The target was a type III secretion protein from Gammaproteobacteria: MTDEKLIKTLADIGFMASSVGMSKHAFGIFSALESARPDSVLPTLGFALTFINKKMNQEALEILHKEAIPKDPDNPTVKAFIGMALMMEGRNMEGEDYLTTANKEGDEETSTMAKELLKNIRKG

The starting nanobody, numbered sequentially along its chain, was: QVQLQESGGGLVQAGGSLRLSCTTSGRTFSDLNVSWFRQAPGEEREFVGAISKDGDSTDYADSVKGRFTISRDNAKNTFYLQMNSLKTEDTAVYYCAAVYGKSDVPAELYRYWGQGTQVTVSS

Computed backbone of the complex, before any changes:
């Protein structure tokens, strides 16, 4: 099957479901993606975002540190999600460190997300 | 990654006792909040009880209060469900589930689940 297109499409649907509060469906999608790609960090990021959207930032930080980091230790996108969870928890100084690294080292999408989050920290 | 394995299920007469175990892998035991769920054939999954990662807080469904006890053994990376005074209504597949962080996580947001162990209570 055209695995990469299907994986990308399911991930996009999962992130959309998370964003609109359909947490059960988001978890179901990311669980399926994890079964298909057990070494991928992408489902872990989906679980983390779903926790963040439910204001469960500590749970997001735990799975990012305990699962995402071991799968891809220097991934700038993982650092961006850690920074986001820290910011949402009110730990802005720590979050800024992660987001600055993600901004410098990430691809265009990751850098854009990190820049927006850094802007929110610095406004406050 | 956390992996959970239940054991200790089986056939028991009403009024009897069983102890279920939930063993974790990955040696992150102290970071886990654990809940037990059960599901009888044709029914929805039912919360049984939970223990916080600190071990200082437990919660039980009304149907099992006073009969079931959840505990943890840090040395063995294991959580227990002690079931006493068993009734035929307790017949179900029992699942342990775990999540990092605080313990008031809704059931649909438990990320780690065991495969389940059958408990059958005969009259």
């Amino acid at each position: 099957m055209t695995d990469e297109k299907l994986i990308k499409t399911l991930a996009d649907i999962g992130f959309m479901a998370s964003s609109v509060g359909m947490s059960k469906h988001a978890f179901g999608i990311f669980s399926a993606l994890e079964s298909a790609r057990p070494d991928s960090v992408l489902p872990t990021l989906g679980f983390a975002l779903t926790f963040i959207n439910k204001k469960m930032n500590q749970e997001a930080l735990e799975i990012l540190h305990k699962e995402a980091i071991p799968k891809d230790p220097d991934n700038p996108t993982v650092k961006a999600f850690i920074g986001m969870a820290l910011m949402m928890e009110g730990r802005n100084m720590e979050g800024e460190d992660y987001l600055t690294t993600a901004n410098k080292e990430g691809d265009e999408e990751t850098s854009t997300m990190a820049k927006e989050l850094l802007k929110n920290i610095r406004k406050g | 990654q956390v992996q959970l394995q239940e054991s200790g299920g089986g056939l028991v007469q009403a009024g009897g006792s069983l102890r279920l175990s939930c063993t974790t892998s990955g040696r992150t035991f102290s970071d886990l909040n654990v809940s037990w769920f059960r599901q009888a054939p044709g029914e929805e999954r039912e919360f049984v009880g939970a223990i916080s990662k600190d071990g200082d807080s437990t919660d039980y469904a009304d149907s099992v209060k006073g009969r079931f006890t959840i505990s943890r053994d840090n040395a063995k990376n294991t959580f227990y469900l002690q079931m006493n005074s068993l009734k035929t209504e307790d017949t179900a597949v029992y699942y342990c589930a775990a999540v990092y962080g605080k313990s008031d996580v809704p059931a649909e947001l438990y990320r780690y689940w065991g495969q389940g162990t059958q408990v059958t209570v005969s009259s």

All structures here were modeled, so every effect on binding is a prediction and not a measurement.

The first step put lysine in place of both Val99 and Tyr112 in the binder's CDR3 loop, and computed binding went down. Val99 had only grazed the target's Phe51 and Glu59, while Tyr112 had rested against its Glu67 and hydrogen-bonded to it. Lysines might seem suited to those acidic neighbors, but the variant could not be placed reliably on the target.

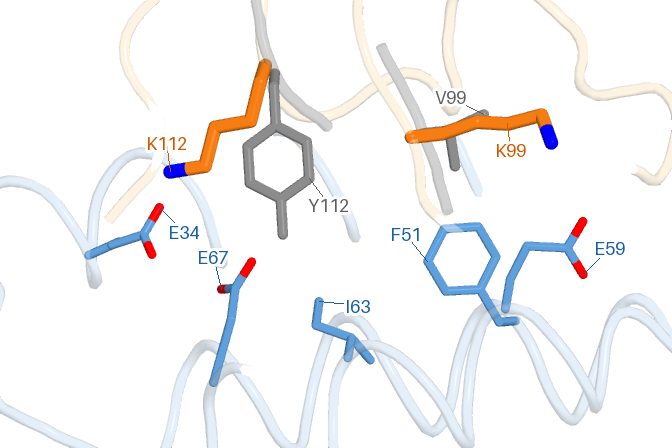
Lysines in place of Val99 and Tyr112 near target Phe51, Glu59 and Glu67, with old side chains gray, new ones orange and target residues blue. In every panel, a dashed line is a polar contact in that particular model; the text counts only contacts that most of the models share.

With asparagine in place of Gly101 and histidine in place of Arg111, the nanobody was predicted to bind more weakly. Gly101 had brushed the target around Glu59. Arg111 had formed salt bridges with the target's Glu34 and Glu67 and leaned on its Phe47. Histidine, shorter and mostly neutral, would probably struggle to do the same, though no dependable pose emerged to show this.

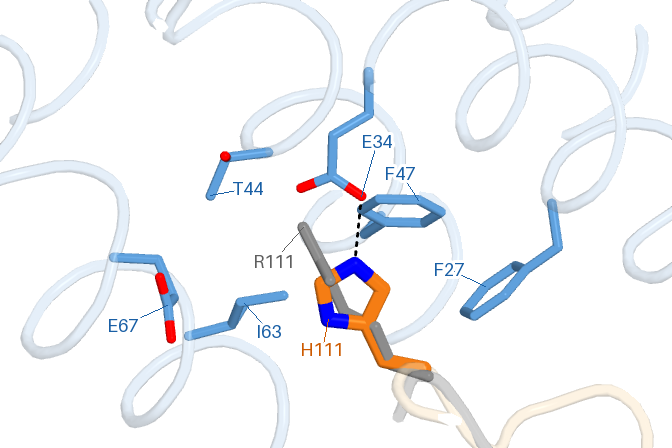
Histidine in place of Arg111, with target Glu34, Phe47 and Glu67.

Next came tyrosine in place of Asp31, in CDR1, and threonine in place of Leu109, in CDR3. Computed binding went down. Asp31 had made a salt bridge with target Lys66, and Leu109 had lain against target Phe27, Lys54 and Met56. Losing either the charge or the nonpolar surface could have mattered, but the new contacts were uncertain.

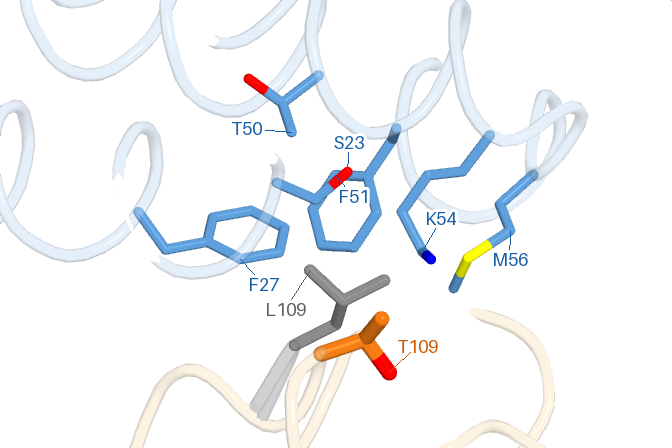
Threonine in place of Leu109, with target Phe27, Lys54 and Met56.

Arginine in place of Asp31, tried alone, lowered computed binding. The aspartate had sat near the like charge of target Glu62, which arginine might have suited, but its salt-bridge partner was target Lys66. No trustworthy pose resulted, so repulsion from that lysine was only a plausible explanation.

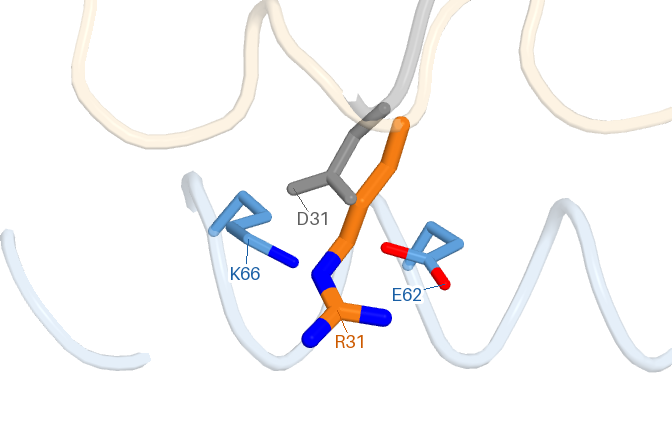
Arginine in place of Asp31, laid onto the earlier design's pose beside target Glu62 and Lys66.

Tyrosine in place of Gly101, together with valine in place of Leu109, gave a design predicted to bind more weakly. One substitution added a large ring where glycine had skimmed target Gln58, Glu59 and Glu62, and the other shortened the side chain facing target Phe27. The modeled complex was too uncertain to separate their effects.

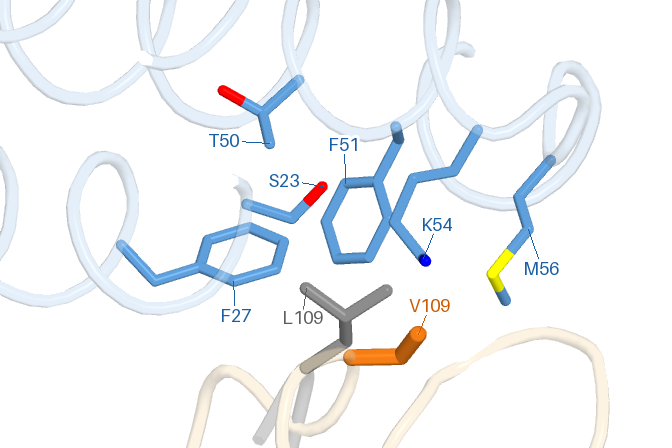
Valine in place of Leu109, with target Phe27, Lys54 and Met56.

The next step put tyrosine in place of Val99 and histidine in place of Arg111, and computed binding went down. The variant found no convincing position on the target. Both designs with this histidine had given up the arginine that bridged two target glutamates, which suggested that it mattered, although neither tested it alone. The starting design remained the running best.

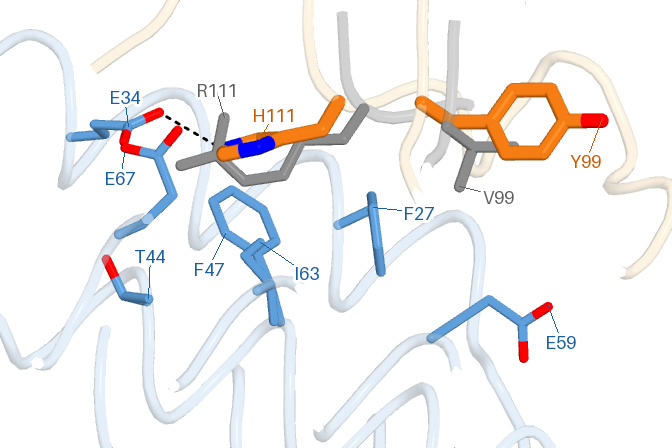
Tyrosine in place of Val99 and histidine in place of Arg111, with target Glu34, Phe47, Glu59 and Glu67.

Three substitutions then came together: glutamate in place of Asp31, glutamine in place of Asp104 and aspartate in place of Pro106. Computed binding went up. Glu31 kept the salt bridge to target Lys66 and no longer sat close to the like charge of target Glu62. In CDR3, Gln104 reached target Met56, whereas Asp104 had lacked a stable partner; position 106 had none before or after.

Nearby, the binder's Val99 and Tyr100 settled against target Glu59, with Tyr100 adding a backbone hydrogen bond, while its Val105, Leu109 and Tyr112 each lost some packing. No single substitution could take the credit, and all three entered the running best.

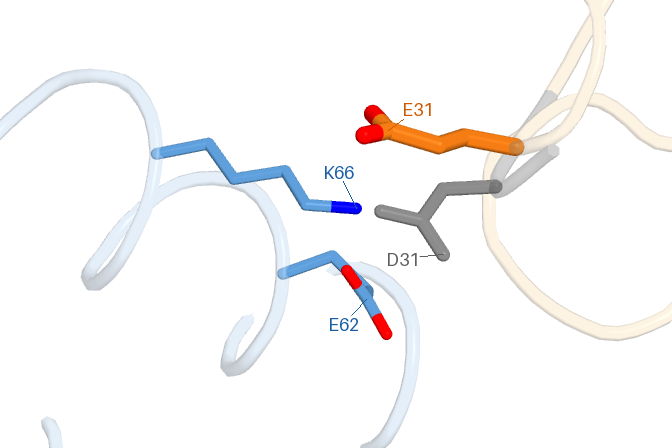
Glutamate in place of Asp31, with target Glu62 and Lys66.

On that background, isoleucine in place of Val99 and tyrosine in place of Gly101 sent computed binding down. Ile99 touched target Glu59 as valine had. Tyr101 kept the backbone hydrogen bond to that glutamate and added packing against it and target Gln58, but binder Glu108 lost its backbone hydrogen bond to target Ser23. These contacts did not clearly explain the decline.

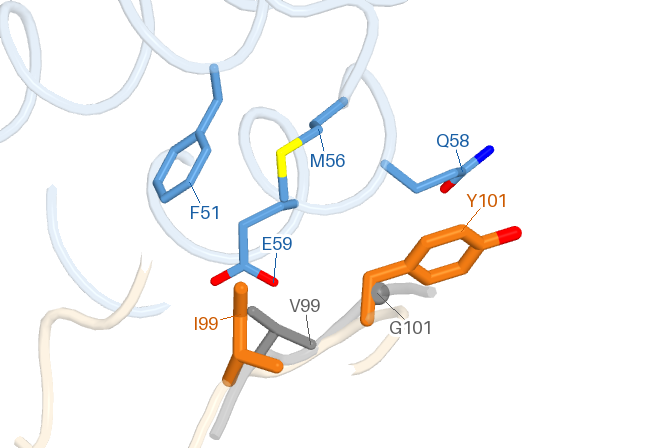
Isoleucine in place of Val99 and tyrosine in place of Gly101, with target Gln58 and Glu59.

With methionine in place of Glu108, in CDR3, the design was predicted to bind much more weakly. Methionine still lay against target Lys24, but the backbone hydrogen bond to target Ser23 disappeared. The substitution also removed a negative charge beside a lysine, which may have been the greater cost.

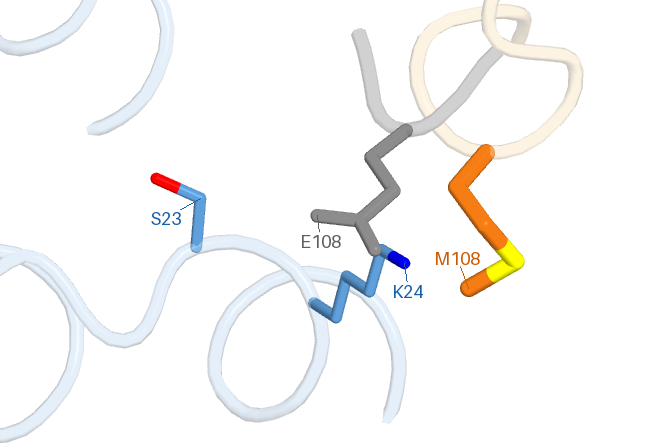
Methionine in place of Glu108, with target Ser23 and Lys24.

With alanine in place of Gly101 and valine in place of Leu109, the design was predicted to bind more tightly, and it became the running best. Ala101 nestled against target Gln58 and Glu59 and kept its backbone hydrogen bond. Val109 held on to target Lys54 and Met56 and recovered contact with target Phe27.

The same valine had fared poorly alongside Tyr101, suggesting that position 101 preferred a small side chain, though the backgrounds differed. Binder Glu108 lost its bond to target Ser23 here too, so that loss alone was unlikely to explain the previous two results.

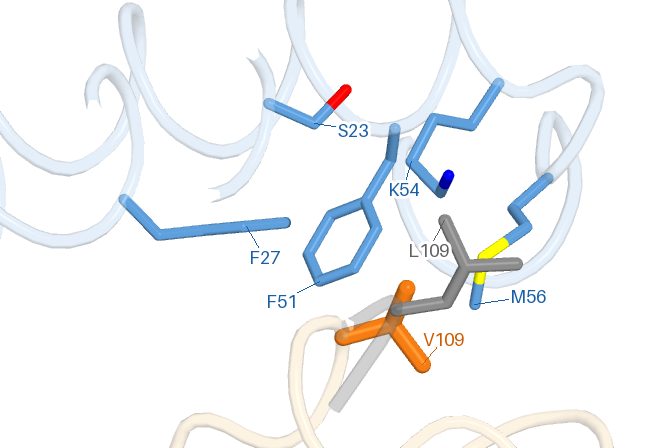
Valine in place of Leu109, with target Ser23, Phe27, Lys54 and Met56.

Then came tyrosine in place of Gln104, isoleucine in place of Glu108 and aspartate in place of Val109. Computed binding went down sharply. Tyr104 still met target Met56, and Asp109 gained a salt bridge to target Lys54 while losing target Phe27. Ile108 made only glancing contact with target Lys24, and binder Tyr100 lost its packing against target Glu59. Removing Glu108 was a likely contributor, given the methionine result.

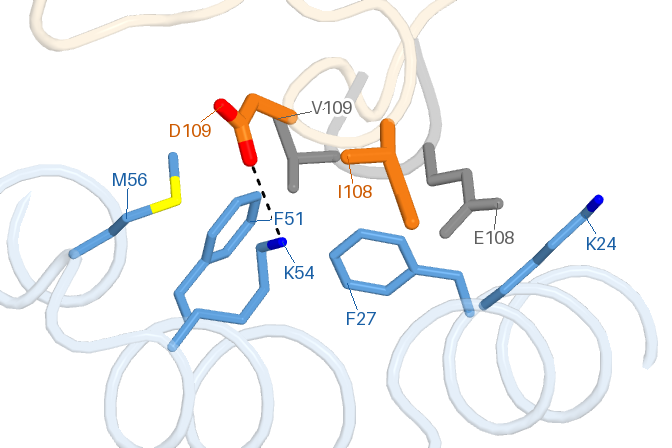
Isoleucine in place of Glu108 and aspartate in place of Val109, with target Lys24, Phe27, Lys54 and Met56.

Arginine in place of Asp106 and glycine in place of Tyr112 brought a large drop in computed binding. Asp106 had lightly touched target Lys54, and Tyr112 had hydrogen-bonded to target Glu67. Arginine may have repelled the lysine, or glycine may have loosened the loop, but without a reliable pose both ideas stayed speculative.

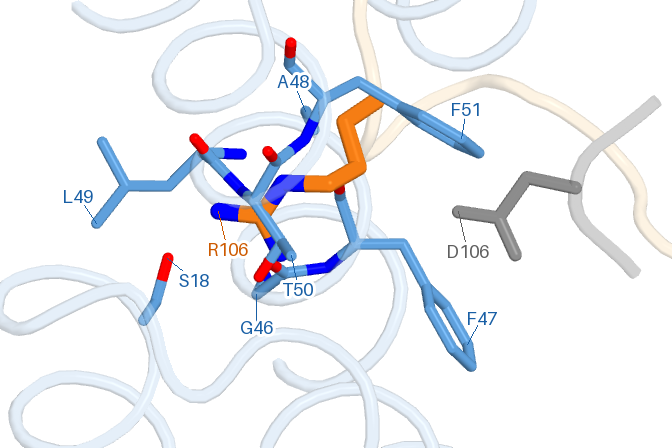
Arginine in place of Asp106, laid onto the earlier design's pose, with target Phe47, Thr50 and Phe51.

Asparagine in place of Val109, on its own, raised computed binding and was carried forward. Asn109 gave up target Phe27 but stayed against target Lys54 and Met56, and its amide added a hydrogen bond to the lysine, a plausible source of the gain. Elsewhere, binder Arg27 in CDR1 came to rest on target Lys66 and hydrogen-bonded to its backbone, while binder Glu108 lost its packing against target Lys24.

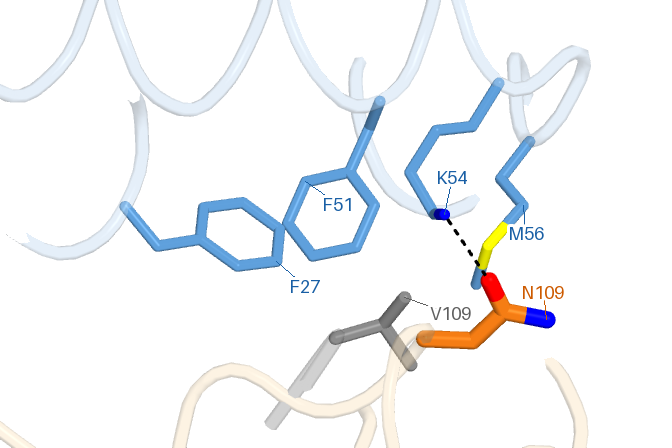
Asparagine in place of Val109, with target Phe27, Lys54 and Met56.

A design with glutamate in place of Arg27 and phenylalanine in place of Asn109 was predicted to bind far more weakly. Glu27 made no lasting contact where arginine had held target Lys66. Phe109 still lay against target Lys54 and Met56 but could not accept the hydrogen bond. Binder Gln1 gained contact with target Glu34, and binder Glu108 a salt bridge to target Lys54, apparently without making up the difference.

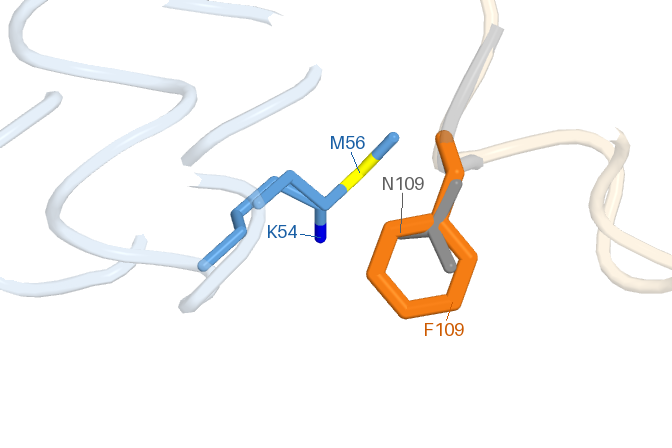
Phenylalanine in place of Asn109, with target Lys54 and Met56.

Another step put isoleucine in place of Val99 and asparagine in place of Tyr112. Computed binding went up, and both were kept. Ile99 stayed against target Glu59, while Asn112 gave up tyrosine's hydrogen bond to target Glu67 and found no stable partner. Its neighbor Arg111 traded the salt bridge with target Glu34 for packing against target Phe27 and Ile63. The benefit may therefore have been indirect, and it could not be assigned to either substitution.

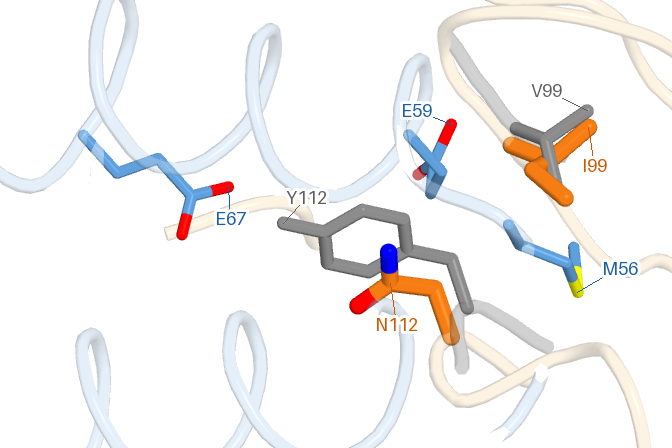
Isoleucine in place of Val99 and asparagine in place of Tyr112, with target Met56, Glu59 and Glu67.

That design was the best overall, predicted to bind far more tightly than the starting nanobody. It carried Glu31, Ile99, Ala101, Gln104, Asp106, Asn109 and Asn112, and its sequence was: QVQLQESGGGLVQAGGSLRLSCTTSGRTFSELNVSWFRQAPGEEREFVGAISKDGDSTDYADSVKGRFTISRDNAKNTFYLQMNSLKTEDTAVYYCAAIYAKSQVDAENYRNWGQGTQVTVSS

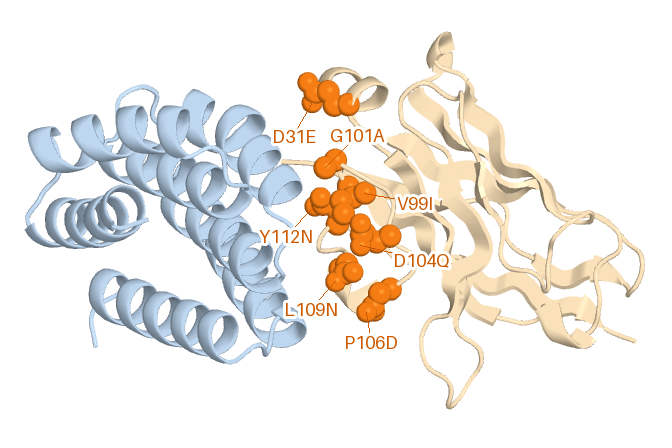
The whole final complex, with the target pale blue, the binder pale orange and side chains that differ from the start as orange spheres.

So what did this target want from a binder? The predictions favored an interface carried mainly by CDR3 against the target's helices. Binder Tyr100, never substituted, spread across target Glu59, Glu62, Ile63, Lys66 and Glu67. Binder Arg111 paired its charge with target Glu67 and laid its long side chain against target Phe27, Phe47, Phe51 and Ile63.

Around those two residues, the predictions favored an acid at binder position 31, facing target Lys66, glutamate at 108, and a small, neutral hydrogen-bonding side chain at 109, facing target Lys54. A branched nonpolar residue at 99, alanine at 101 and glutamine at 104 fitted the target's stretch from Met56 to Glu59, though their support came only from combined substitutions.

The clearest things to avoid were arginine at 31 and a nonpolar replacement for Glu108. With less certainty, the predictions also disfavored tyrosine at 101, histidine at 111, and lysine or glycine at 112.